The target was a CdiI C-terminal domain-containing protein from Actinomycetes, possibly a single domain of it, with this sequence: MDLIFWTVADYSRSWERALRELEASDNSTSCLISSITDPETANFIFCWPIYREGESVHVQNSIIFLDGLEEEFNPQEPWRYVEARSLVDEDGNQISEWSTTVSEVRRFRESIGGQ

The starting design was a 94-residue minibinder: SSYKEKLLKLLVSLLKSSDLSEFGKRILLMTIAEIYLEIIMGDNQRFLEKAGYRIELASVELEDNGIFFEWEIKDPNGEVVDTIYAFLDLDDNQ

The site centered on a hydrophobic patch formed by target W15, L19, L32, W48, W98, V105 and F108. The binder laid its second helix across this patch, presenting F23, I27 and M30, while its S21 and the backbone of E22 formed hydrogen bonds with target E104. All structures and binding effects here came from computation rather than measurement. Residues belong to the binder unless identified as the target's.

## Mutant 1

According to the prediction, L to M at position 7, R to K at 26, L to P at 57 and N to L at 77 made the binder far worse at holding the target. L7 had rested against target L3 and R26 against target W98, but the mutant could not be placed reliably. Proline lacks the backbone NH used to pair strands, so P57 may have damaged the first strand, although its effect was not isolated.

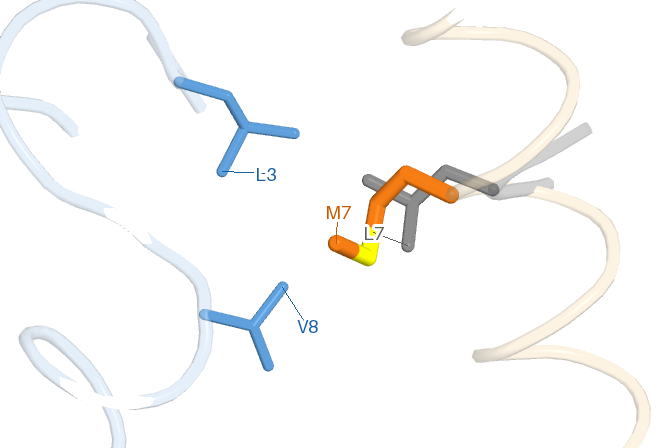
L to M at position 7 near target L3 and V8, with the old side chain gray, the new one orange and target residues blue. Throughout, dashed lines are the polar contacts of just the one model drawn; only those that persist from model to model count as bonds in the text.

## Mutant 2

The predicted effect of I to L at position 27 and E to V at 49 was a large gain in binding strength. L27 kept isoleucine's partners, target W15, L32, W48 and F108. In the third helix, E49 had only grazed target F46, whereas V49 nestled against target F44, F46 and F65, rings that plausibly suited a nonpolar side chain better than a carboxylate. The pose also shifted, bringing the first helix against target I4, V8 and Y11 and breaking contacts with target M1. Neither mutation could be credited alone, and both were carried forward.

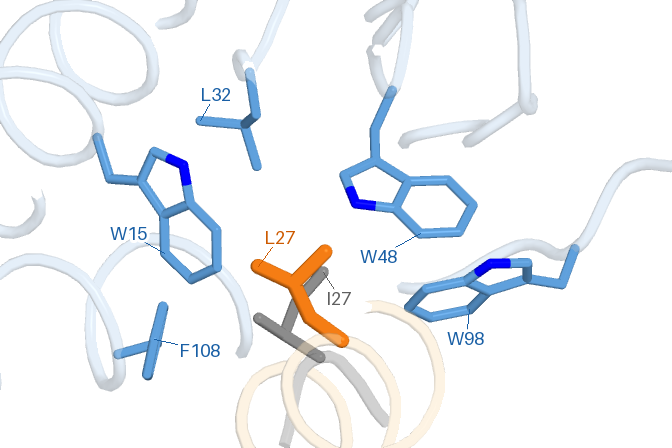
I to L at position 27 among target W15, L32, W48, W98 and F108.

## Mutant 3

After R to E at position 26 and E to D at 38, predicted affinity roughly held. E26 lay against target W98 as arginine had, suggesting that this contact did not need a positive charge. The shorter D38 lost glutamate's hydrogen bond to target S35 and its contact with target F46, while the first helix traded partners. Neither mutation was kept.

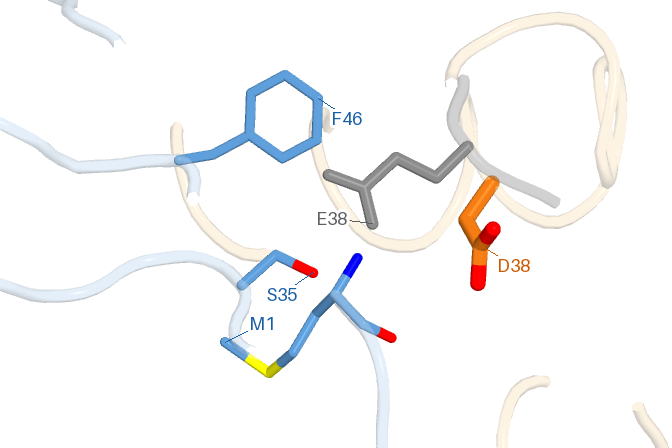
E to D at position 38, with target M1, S35 and F46.

## Mutant 4

Between the best design so far and a mutant with E to V at position 34 and E to F at 38, the better predicted binder was the former, by a wide margin. Both glutamates had leaned on target F46. F38 still did, but could not make the side-chain hydrogen bond to target S35, and V34 only brushed target M1 and W48 in a shifted pose. This stretch of the second helix seemed to prefer polar side chains.

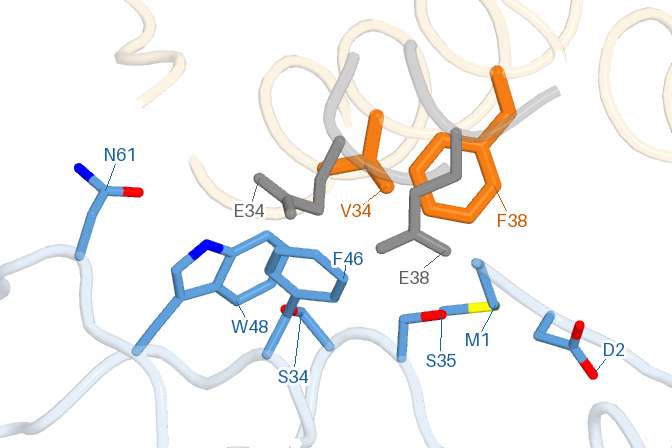
E to V at position 34 and E to F at 38, with target M1, S35, F46 and W48.

## Mutant 5

L to M at position 10 and F to K at 23 were predicted to disfavor complex formation. L10 had touched target V8, and F23 had filled a pocket lined by target L19, W98, T100, E104, V105 and F108. The mutant adopted a different pose in which neither new residue held a lasting contact. The cost of burying lysine's charge in a mostly nonpolar pocket was a plausible cause.

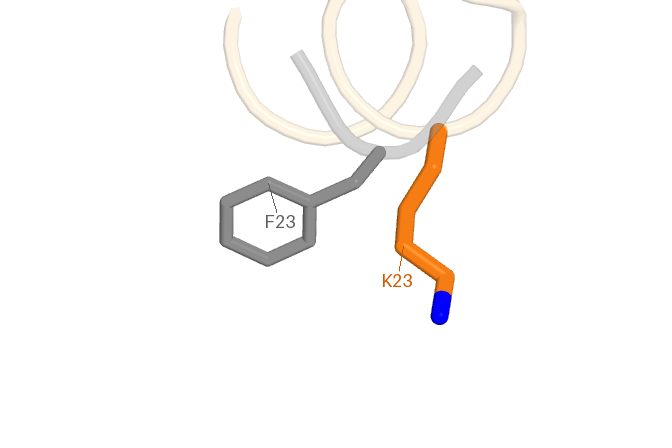
F to K at position 23, with the earlier binder laid onto the mutant's pose.

## Mutant 6

S to Y at position 21 and F to E at 23 were predicted to make the binder much worse at holding the target. S21, in the loop before the second helix, had hydrogen-bonded to the backbone of target E104 and touched target R107. The binder now sat differently, with neither replacement steadily engaged. Losing the serine's bond, the buried ring or both could have been responsible.

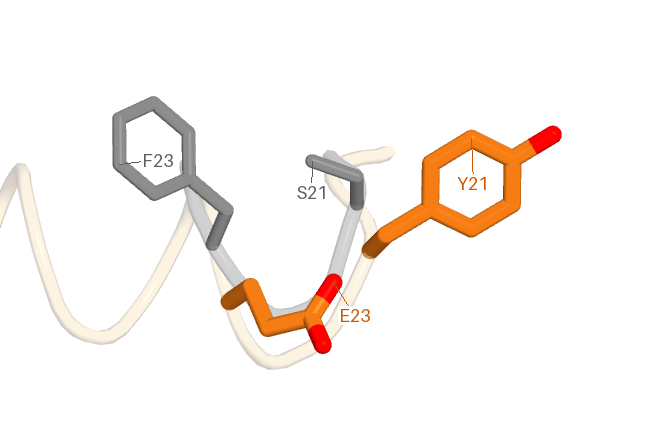
S to Y at position 21 and F to E at 23, with the earlier binder overlaid on the mutant's pose.

## Mutant 7

The expected effect of F to I at position 23 and G to W at 24 was far weaker binding. No dependable pose emerged. Isoleucine, though hydrophobic, may have filled the pocket less well than a flat ring. G24 had lain just within reach of target F108, so a bulky tryptophan there may also have crowded the interface.

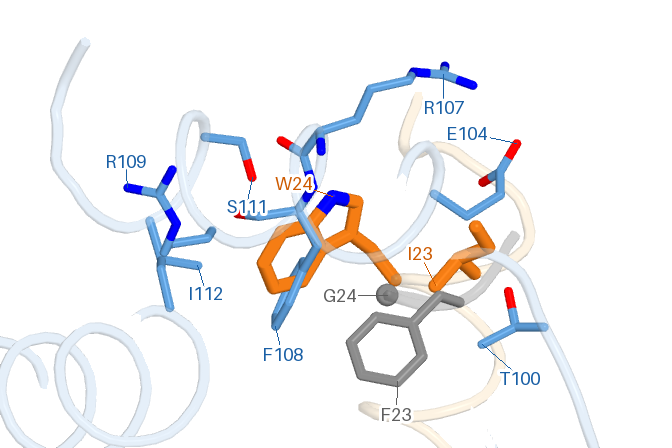
F to I at position 23 and G to W at 24, laid onto the earlier pose near target T100, E104, F108 and I112.

## Mutant 8

As a result of L to P at position 28, E to D at 34, Q to M at 45 and G to N at 78, computed affinity fell sharply. E34 and Q45 had both rested on target F46, and L28 had skimmed target W15 and F108. The mutant's placement was too uncertain to read contacts from, but a proline inside the main binding helix could well have distorted it.

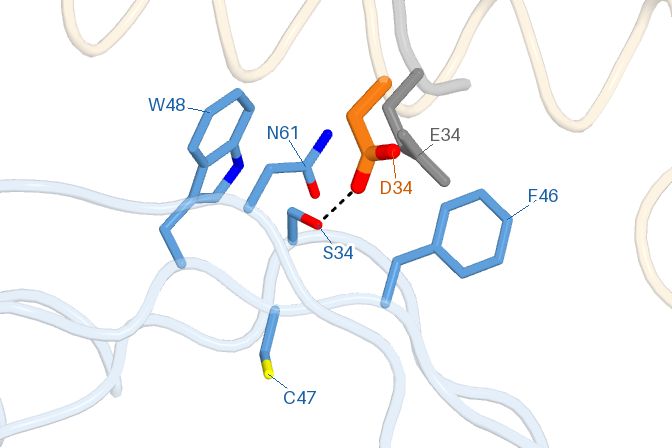
E to D at position 34, with target S34, F46, W48 and N61.

## Mutant 9

Of the best design so far and a mutant with S to R at position 21 and F to E at 23, the former was predicted to bind much better. The pose changed, and neither the hydrogen bond from position 21 nor the pocket contacts of position 23 survived. Mutant 6 shared E23, which cast suspicion on that charge, though both mutants also lacked S21.

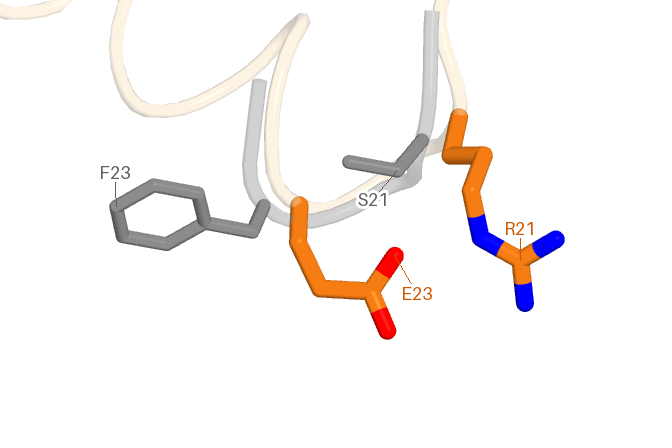
S to R at position 21 and F to E at 23, with the earlier binder superimposed on the mutant's pose.

## Mutant 10

K to R at position 4, L to I at 20, L to A at 27 and E to D at 38 were expected to disfavor complex formation strongly. A27 still reached target W15 but no longer target L32, W48 or F108, probably leaving a cavity. I20 also lost leucine's hold on target F108, D38 had no stable partner, and position 4 remained peripheral. A new hydrogen bond from E34 to target W48 apparently did not compensate.

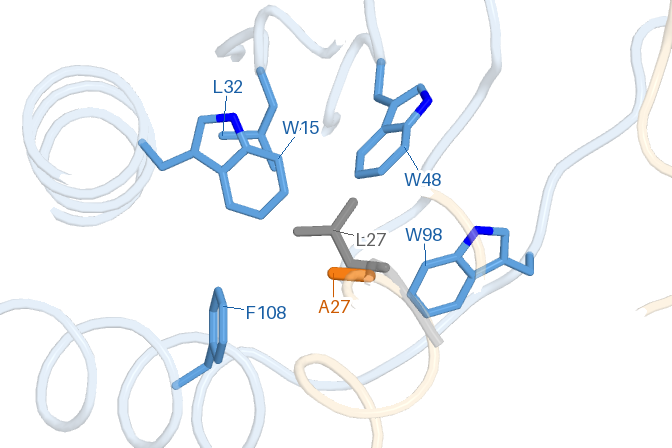
L to A at position 27 among target W15, L32, W48, W98 and F108.

## Mutant 11

In the prediction, F to D at position 23, R to K at 26, L to F at 27 and N to S at 77 left the binder far less able to hold the target. F23, R26 and L27 had covered much of the hydrophobic patch, but in the altered pose no mutated residue kept a consistent contact. Aspartate presumably suited the pocket poorly, and F27 may have been too bulky.

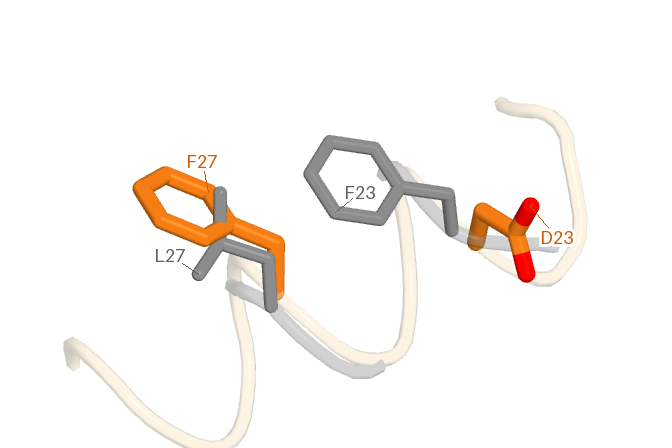
F to D at position 23 and L to F at 27, with the earlier binder laid onto the mutant's pose.

## Mutant 12

With R to K at position 26 and E to Q at 34, predicted binding was neither stronger nor weaker. K26 stayed against target W98 and Q34 against target F46. Glutamine has nearly the shape of glutamate, so position 34 appeared not to need a charge. The best design so far remained mutant 2.

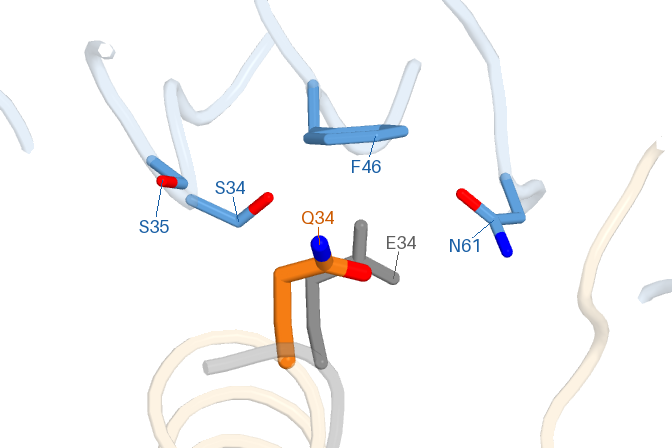
E to Q at position 34, with target S34, S35, F46 and N61.

## Mutant 13

Following L to Y at position 10, F to R at 23, L to M at 27 and M to H at 30, modelled affinity decreased. The binder took another pose, losing the contacts of all these positions, including those of M30 with target W48 and W98. A charge at position 23 was again a reasonable suspect, but the other mutations could have contributed.

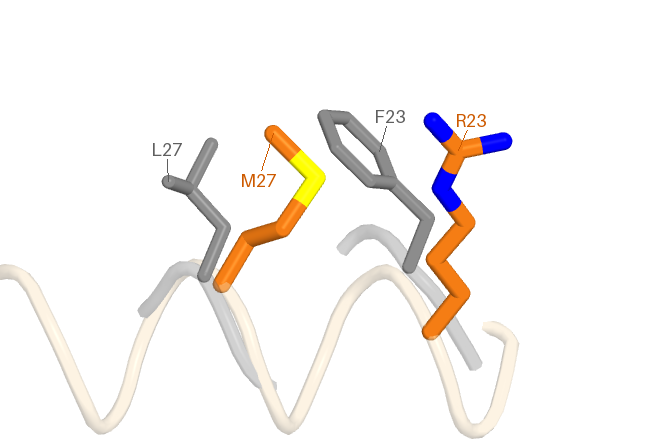
F to R at position 23 and L to M at 27, with the earlier binder overlaid on the mutant's pose.

## Mutant 14

Set against the best design so far, a mutant with E to Q at position 22, F to S at 23, Q to N at 45 and N to S at 77 was much the poorer predicted binder. It had no trustworthy pose. E22 had bonded to target E104 through its backbone, which glutamine could also do, so a likelier problem was that serine was too small and polar to replace F23.

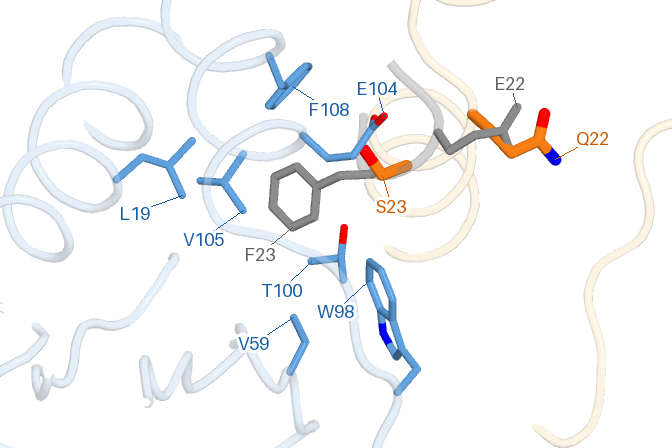
E to Q at position 22 and F to S at 23, laid onto the earlier pose near target L19, W98, E104 and F108.

## Mutant 15

L to Y at position 10, R to E at 26, E to Q at 34 and Q to N at 94 were predicted to favor complex formation. Y10, E26 and Q34 retained their respective partners, target V8, W98 and F46. Position 94 still made no lasting contact, and Y3 let go of target I4. These contacts did not explain the gain. All four mutations were carried forward.

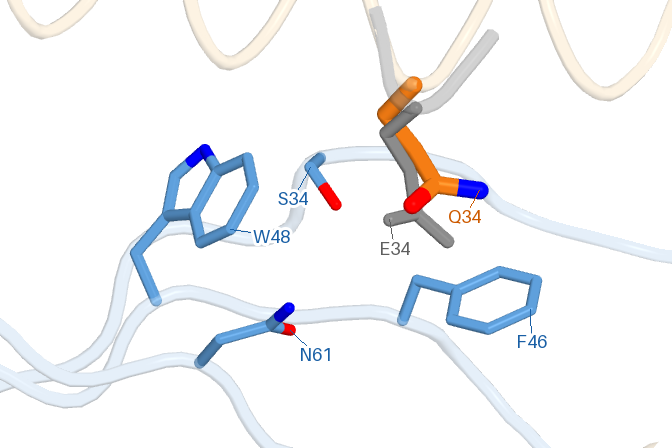
E to Q at position 34, with target S34, F46, W48 and N61.

## Mutant 16

According to the prediction, Y to E at position 3 and M to R at 30 made the binder better at holding the target. Y3 had rested on target F5, whereas E3 only grazed target W6 and T7. R30 kept methionine's place against target W48 and W98, and L27 now reached target W98 too. Arginine can form cation–π interactions with tryptophan rings, which may have helped, although it was not tested alone. Both mutations were kept.

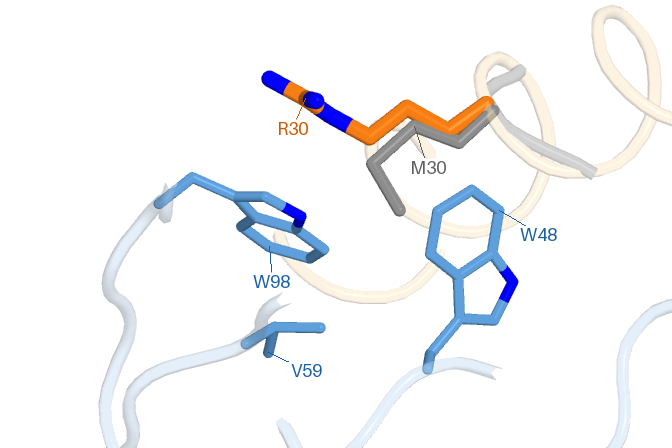
M to R at position 30, with target W48, V59 and W98.

## Mutant 17

The expected effect of E to K at position 3 and E to D at 38 was little change in binding. K3 gained a hydrogen bond to the backbone of target I4, and V49 reached target I63. D38 preserved the bond to target S35 but lost contact with target F46. Gains and losses may have cancelled, and neither mutation was retained.

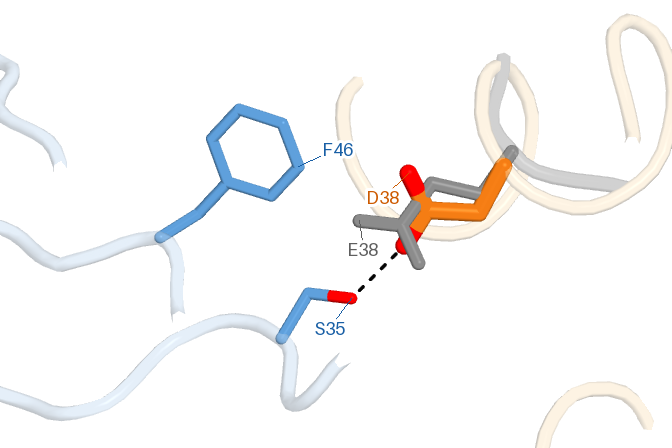
E to D at position 38, with target S35 and F46.

## The final design and the target's preferences

The best design overall was mutant 16: SSEKEKLLKYLVSLLKSSDLSEFGKELLLRTIAQIYLEIIMGDNQRFLVKAGYRIELASVELEDNGIFFEWEIKDPNGEVVDTIYAFLDLDDNN

It combined the mutations of mutants 2, 15 and 16, had a confidently modelled interface, and was predicted to bind far better than the starting design.

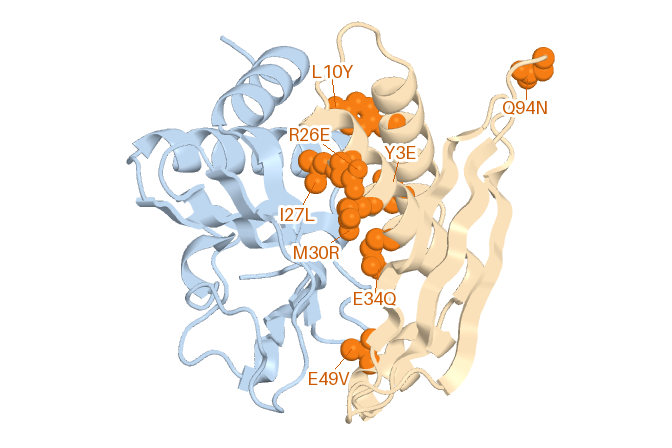
The final complex, with the target pale blue, the binder pale orange and side chains that differ from the start as orange spheres.

The predictions favored a helix that filled the target's hydrophobic patch with phenylalanine at position 23 and a leucine-sized aliphatic side chain at 27. Every mutant that replaced F23 fared worse, although each also carried other mutations. Beside this core, they favored a long side chain at 30, arginine in the best design, against target W48 and W98, with S21 and the backbone of E22 hydrogen-bonded to target E104.

Around target F44, F46 and F65, the favored arrangement was a nonpolar valine at 49, glutamine or glutamate at 34, and glutamate or aspartate at 38, near target S35. Tyrosine at 10 fitted against target V8, while positions 3 and 26 tolerated either charge.

The predictions argued against charged or smaller residues at 23, alanine at 27, bulk at 21 or 24, hydrophobic replacements at both 34 and 38, and proline within a helix or strand, with each warning inferred from mutations made in combination.